The target is an mRNA interferase from Paenibacillus.

Target sequence: MTLINKKWSVVHMSLVMERGAVANKVVYKDEIWLADLGENGGSIQSGVRPVLVISNNIGNKFSPNVTVVPITSSTIKRKLPTHVKIVAEEVGFVRDSIAMFESKVTIDKNTGLIHKIMDIPSSYYGELDKASAEAEKRLI

Starting minibinder: LSPFERRRLELIRMKKEALKQPTSKERLVALKEVFAKAGGQEEVMNLLAIAIWQVEEQIEDEEAAAQ

Predicted complex (target, then binder):
Amino acid sequence: MTLINKKWSVVHMSLVMERGAVANKVVYKDEIWLADLGENGGSIQSGVRPVLVISNNIGNKFSPNVTVVPITSSTIKRKLPTHVKIVAEEVGFVRDSIAMFESKVTIDKNTGLIHKIMDIPSSYYGELDKASAEAEKRLI
Amino acid sequence: LSPFERRRLELIRMKKEALKQPTSKERLVALKEVFAKAGGQEEVMNLLAIAIWQVEEQIEDEEAAAQ
């Protein structure tokens, strides 16, 4: 199986949802976006997928770049302290998902972000802060 | 309720019905049909896009497990 098979459904939805060129996207922390991470995005699951914006809003406003965390609904064999479970019923998703803070990546707003999907519920903020701190923890 | 809000609720109901299909492949077909009817309803289209993506991921997981 290849990215081509996933690409059809995502590209089709992106074309339907896109209403014209978006030159300067307005992006806020804690938004979930559909994003294109490309092959060289550095994440385990590259390509087009949901991401969580974790960069602060000063940076989001003034930088061409944002830092995002990939979201997966695939089964994860080894749970990490940098994983935040997103409960399907709480966000209107079909499957429980995981935001993987150890796989955060910085991308260009205009070429990387495709379309905003939703705001993550504020009930997640504590877990998100904890996972973010764990990913950058000084170990010694 | 406005006609826009009535249509939004109808689409959410159709999404829930699509998810009751017995197999992941049938759920995917049904979700795509709802998505095709969702024009002009960006919030619902966003939820449908995620649902479709997750069901596609579930199909991939099921196919991998069958090997």

All structures and binding effects here are computed predictions, with no experimental measurement behind them.

## Mutant 1

Lys32Leu/Phe35Trp/Glu57Trp has a negative predicted effect relative to the starting design. Originally, binder Lys32 rests against target Trp8, binder Phe35 against target Met13 and Val16, and binder Glu57 hydrogen-bonds to the target's Thr72–Ser74 loop. The mutant cannot be placed reliably. Tryptophan probably suits that polar loop less well than a carboxylate, though the other mutations may share the blame.

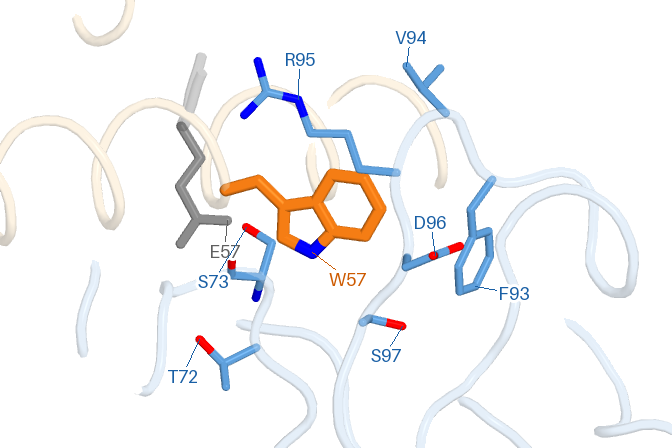
Glu57Trp, with the old side chain gray, the new one orange, and target residues including Thr72, Ser73 and Arg95 blue. In every panel, a dashed line is a polar contact in that particular model; the discussion ignores those that don't recur across predictions.

## Mutant 2

For Leu47Arg, in helix 3, the predicted effect is neutral. Leucine only grazes target Val91 and Gly92, whereas arginine donates a hydrogen bond to the Val91 backbone. The added bond brings no clear advantage, so the starting design stays.

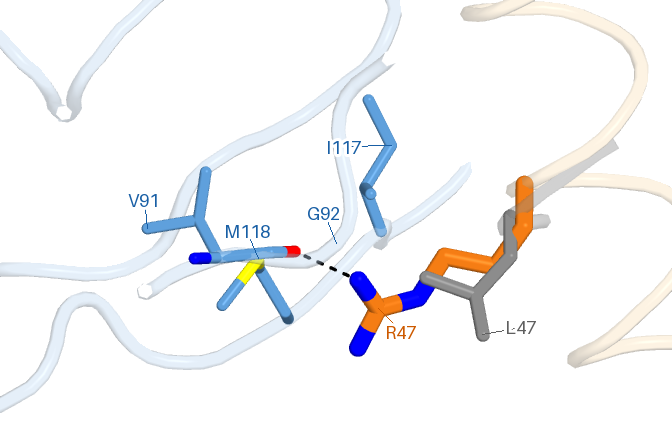
Leu47Arg beside target Val91, Gly92 and Ile117.

## Mutant 3

Lys15Ser/Asp61Ala has a positive predicted effect and becomes the best design so far. In helix 1, binder Lys15 gives up a hydrogen bond to the target's Gly92 backbone. In helix 3, Asp61 gives up contact with target Ser74 and a salt bridge to Arg95. Neither replacement makes a lasting contact. The binder shifts, however, bringing its Phe35 against target Val11 and Ser14 and its Met45 against target Leu15, which may outweigh the losses.

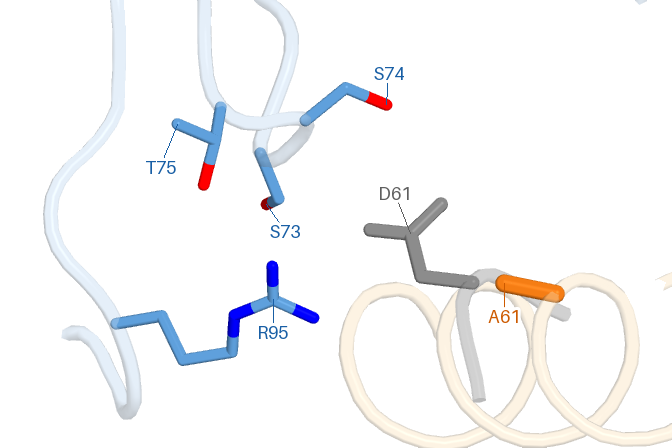
Asp61Ala near target Ser74, Thr75 and Arg95.

## Mutant 4

The predicted effect of Phe35Leu/Met45Arg/Leu47Lys is strongly negative. In the best design so far, binder Phe35 lies against target Val11, Ser14 and Leu15, Met45 against target Leu15 and Glu18, and Leu47 against target Gly92. No dependable complex emerges for the mutant. Shrinking one hydrophobic side chain while making two others charged plausibly disrupts this packing.

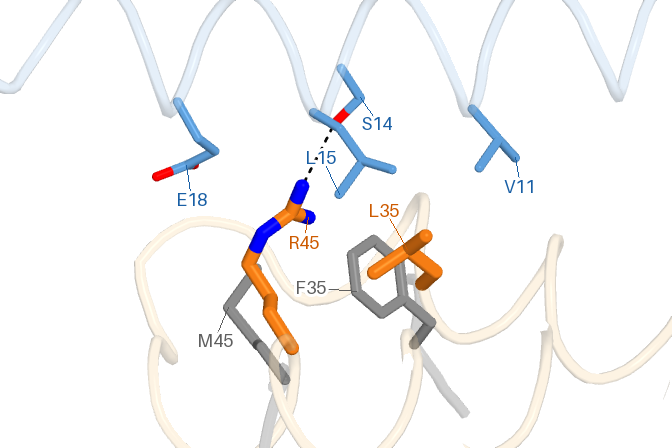
Phe35Leu and Met45Arg with target Val11, Ser14, Leu15 and Glu18.

## Mutant 5

Gln54Asn also gives a strongly negative prediction. From helix 3, glutamine hydrogen-bonds to target Ser73 and Ser97 and to the backbone of Val94 and Arg95. Asparagine keeps the amide but is one methylene shorter. Its placement is uncertain, but it probably cannot span the same partners.

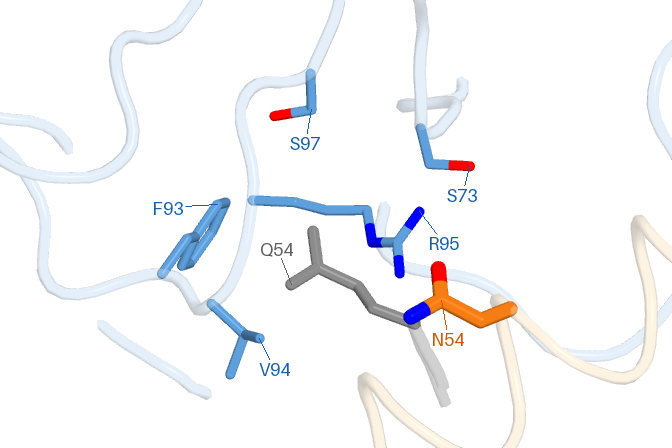
Gln54Asn among target Ser73, Val94, Arg95 and Ser97.

## Mutant 6

With Glu56Pro, the predicted effect is strongly negative. The glutamate only brushes target Ser9, so lost contact hardly explains why the mutant has no reliable fit. Proline lacks a backbone amide hydrogen and probably distorts helix 3, which carries most of the interface.

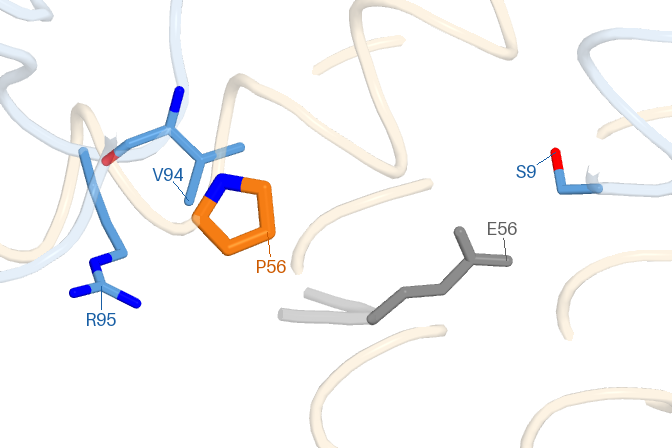
Glu56Pro laid onto the earlier pose, with target Ser9, Val94 and Arg95.

## Mutant 7

Phe35Tyr/Gly40Glu/Trp53Lys has a large negative predicted effect. Beforehand, binder Phe35 meets target Val11, Ser14 and Leu15, loop residue Gly40 skims target Glu18, and Trp53 covers target Arg49, Pro50, Thr72 and Ser73. The new contacts are unresolved. Like charges may repel, with Glu40 near target Glu18 and Lys53 near target Arg49, but neither mutation is tested alone.

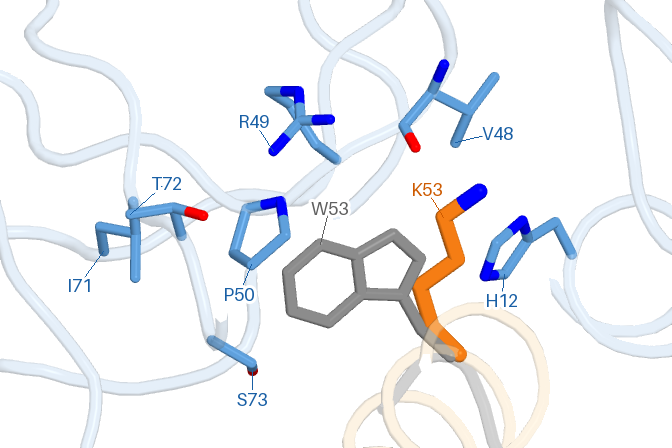
Trp53Lys laid onto the earlier pose, near target Val48, Arg49 and Pro50.

## Mutant 8

For Leu47His/Ile50Met/Gln54Arg, the prediction is strongly negative. Binder Leu47 had touched target Gly92, and Ile50 had nestled among target Pro50, Phe93 and Ile117. The mutant has no trustworthy placement, perhaps because it disturbs both this hydrophobic patch and the hydrogen bonds of binder Gln54.

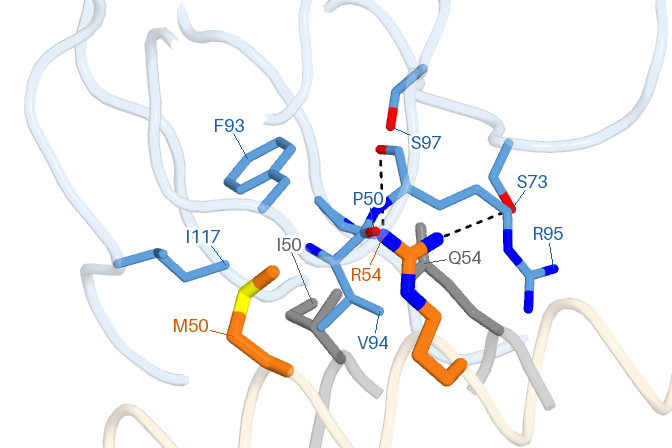
Gln54Arg and Ile50Met with target Pro50, Phe93, Ser97 and Ile117.

## Mutant 9

Ala51Leu is strongly negative in its predicted effect. This helix 3 alanine makes only glancing contact with target Val94, and the leucine version cannot be positioned with confidence. A light contact need not mean spare room: the larger side chain may hold the helix away from the target loop.

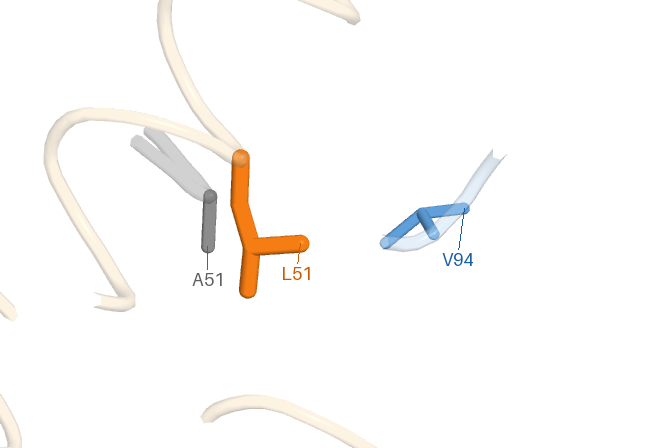
Ala51Leu next to target Val94.

## Mutant 10

Asn46Phe carries a large negative predicted effect. The asparagine, in helix 3, hydrogen-bonds to target His115 and the backbone of Lys116 and Ile117. Phenylalanine cannot make these bonds, and no convincing complex results. Either the lost bonds or the bulk of the ring against this strand could be responsible.

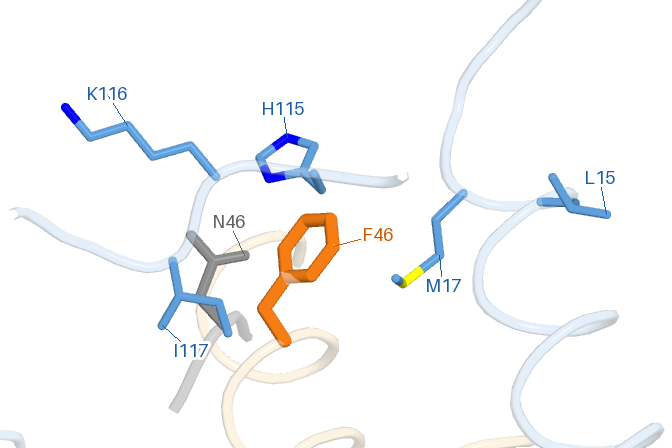
Asn46Phe beside target His115, Lys116 and Ile117.

## Mutant 11

On its own, Gln54Arg has a strongly negative predicted effect. The binding geometry is again undetermined. Glutamine both donates and accepts hydrogen bonds, which suits the target's serines and Val94–Arg95 backbone. Arginine is longer, only donates, and brings positive charge toward target Arg95. Together with Gln54Asn, this suggests that both length and chemistry matter here.

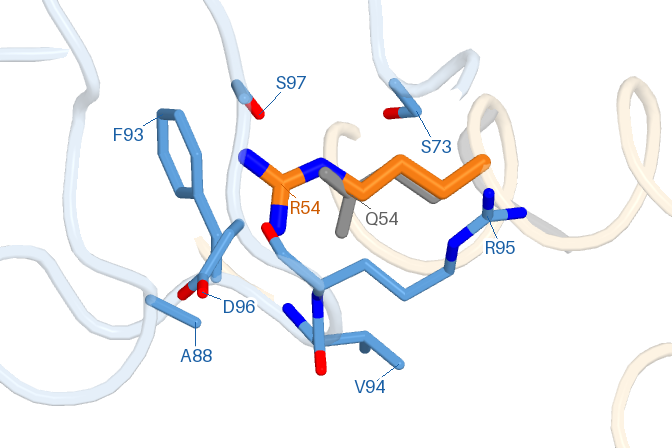
Gln54Arg laid onto the earlier pose, among target Ser73, Val94, Arg95 and Ser97.

## Mutant 12

Asn46Ala/Leu47Arg/Ala61Asp has a strongly positive predicted effect, and all three mutations are carried forward. Binder Ala46 loses the asparagine's hydrogen bonds but sits against target His115, suggesting that bulk was the larger problem for phenylalanine. Arg47 trades leucine's contact with target Gly92 for a hydrogen bond to the Val91 backbone and contact with Ile117.

Where alanine made no lasting contact, the restored Asp61 touches target Ser74, hydrogen-bonds to Thr75 and forms a salt bridge with Arg95. Leu47Arg alone was neutral earlier, and the gain can be assigned only to the combination.

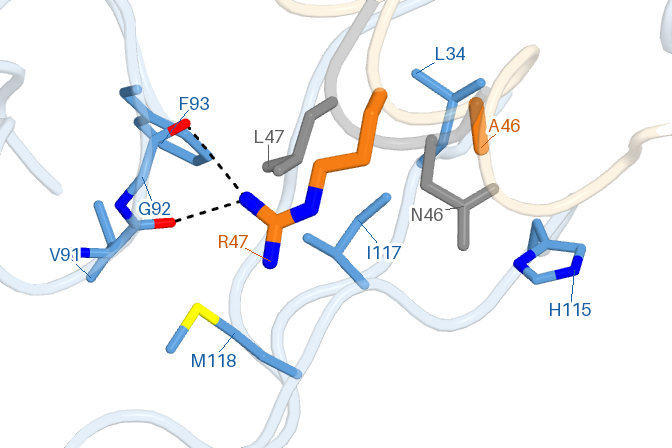
Asn46Ala and Leu47Arg with target Val91, Gly92, His115 and Ile117.

## Mutant 13

The predicted effect of Arg47Leu/Asp61Glu is strongly negative. Leucine loses the hydrogen bond to target Val91 and scarcely reaches Ile117. Glutamate keeps the salt bridge to target Arg95 but lets go of Ser74 and Thr75. Loosening helix 3 at two well-separated points probably explains the size of the penalty.

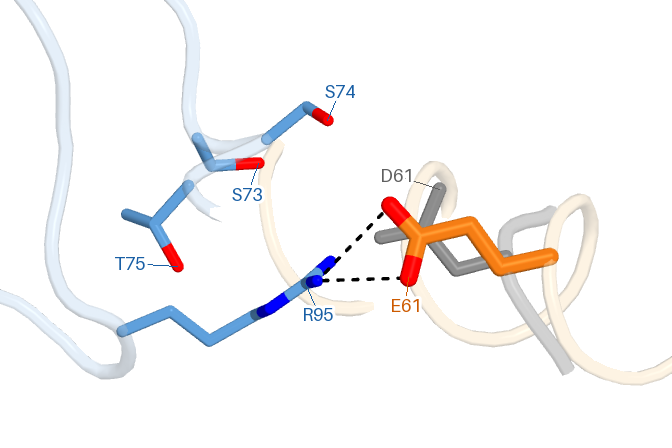
Asp61Glu near target Ser74, Thr75 and Arg95.

## Mutant 14

Phe35Val/Ala46Asn/Glu57Asn yields a strongly negative prediction. In the best design so far, binder Phe35 touches target Val11 and Ser14, and Ala46 touches target His115. Binder Glu57 pairs with target Lys7 and hydrogen-bonds to Ser73 and Ser74. The mutant's contacts cannot be established. A shorter, uncharged residue at 57 is a plausible cause, although both mutants that replace Glu57 also replace Phe35.

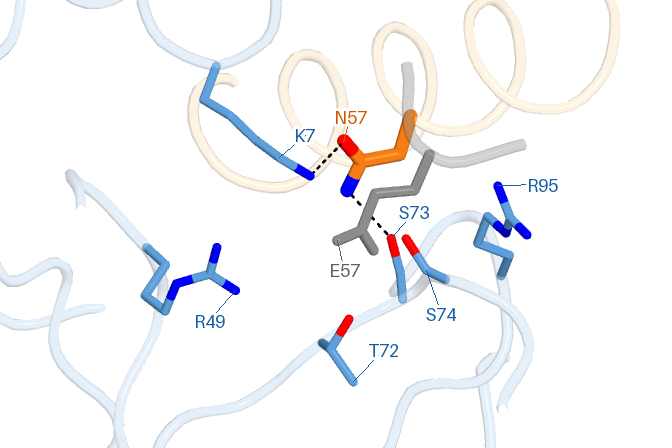
Glu57Asn with target Lys7, Arg49, Ser73 and Ser74.

## Mutant 15

For Trp53Ile, the predicted effect is positive, making this the best design so far. Tryptophan spreads across target Arg49, Pro50 and Ile71–Ser73, whereas isoleucine settles against Val48. Binder Ile50 also regains contact with target Pro50, and binder Glu57 recovers a salt bridge to target Arg49. The smaller hydrophobic side chain may let its neighbors fit better.

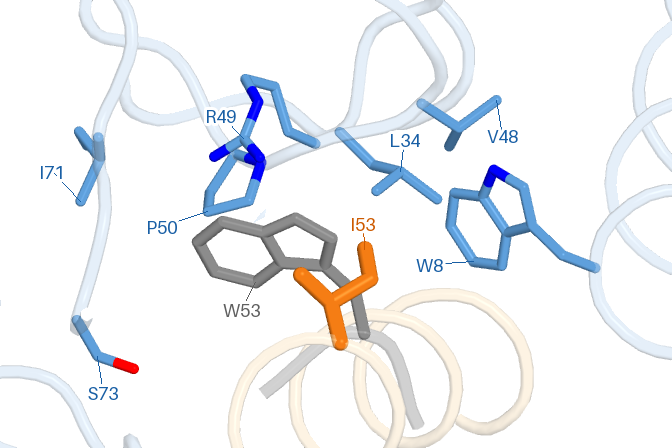
Trp53Ile beside target Val48, Arg49 and Pro50.

## Mutant 16

Ala64Leu is neutral in its predicted effect and is not kept. Near the end of helix 3, alanine has no persistent partner, while leucine reaches target Ile76. This hydrophobic contact may be too peripheral to matter.

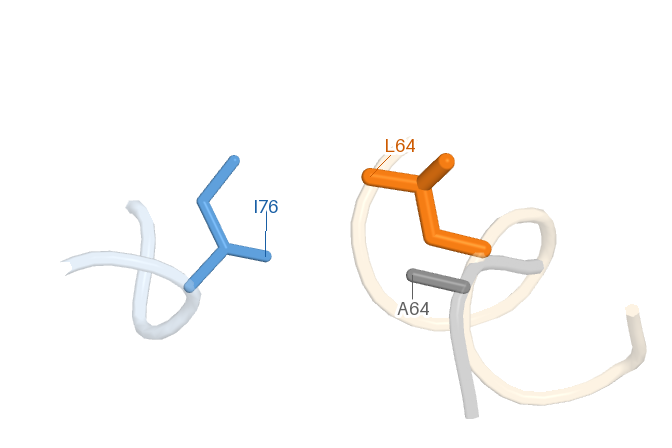
Ala64Leu next to target Ile76.

## Mutant 17

With Lys32Glu/Asp61Glu, the predicted effect is neutral, so neither mutation is retained. Binder position 32, in helix 2, exchanges a faint contact with target Ile4 for one with Lys7. Glu61 preserves the aspartate's interactions with target Ser74, Thr75 and Arg95. This tolerance points toward Arg47Leu as the trouble in mutant 13, although the surrounding sequences differ.

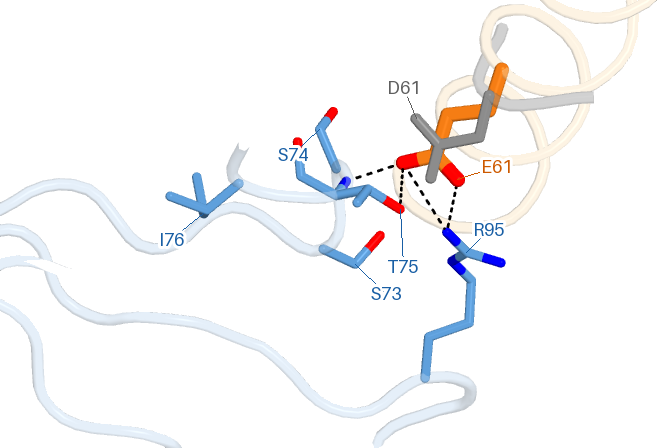
Asp61Glu with target Ser74, Thr75, Ile76 and Arg95.

## Mutant 18

Met45Arg/Arg47Lys leaves predicted binding about unchanged and is not carried forward. Binder Arg45 replaces methionine's slight contact with target Leu15 with a salt bridge to Glu18. Lys47 still lies along target Ile117 but lacks arginine's hydrogen bonds to the Val91 and Gly92 backbone. The binder shifts, and the gain and loss may cancel.

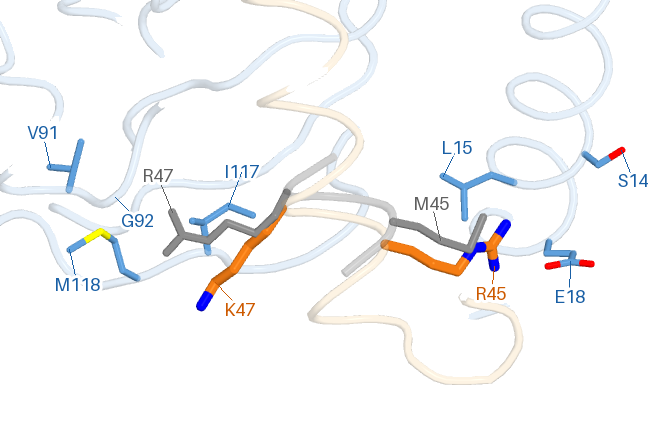
Arg47Lys and Met45Arg with target Leu15, Glu18, Val91, Gly92 and Ile117.

## What the predictions favor

The best design overall is mutant 15, which differs from the start by Lys15Ser/Asn46Ala/Leu47Arg/Trp53Ile. The combined predicted effect is strongly positive, and the interface is modelled with confidence.

Final sequence: LSPFERRRLELIRMSKEALKQPTSKERLVALKEVFAKAGGQEEVMARLAIAIIQVEEQIEDEEAAAQ

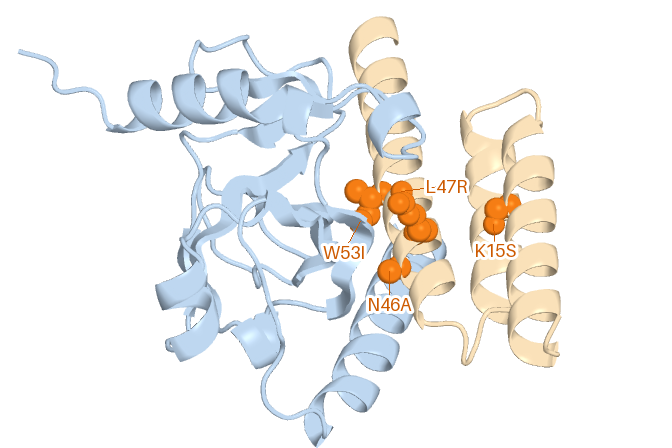
The final complex, with the target pale blue, the binder pale orange, and side chains that differ from the start as orange spheres.

Binder helix 3 carries the interface. The predictions favor glutamine at 54, reaching target Ser97 and the Val94–Arg95 backbone, and isoleucine over tryptophan at 53, against target Val48. Evidence from combined mutations also supports hydrophobic Ile50 against target Pro50, Phe93 and Ile117, Glu57 by target Arg49 and Ser73, and Arg47 at the target's Val91–Gly92 backbone. Either acidic residue at 61 can engage target Thr75 and Arg95, and small side chains appear to suit 46 and 51.

The predictions disfavor bulk at those two small positions, proline within helix 3, and asparagine or arginine at 54. Every mutant that replaces binder Phe35 also fares worse, though always alongside other mutations, so keeping it is the cautious choice.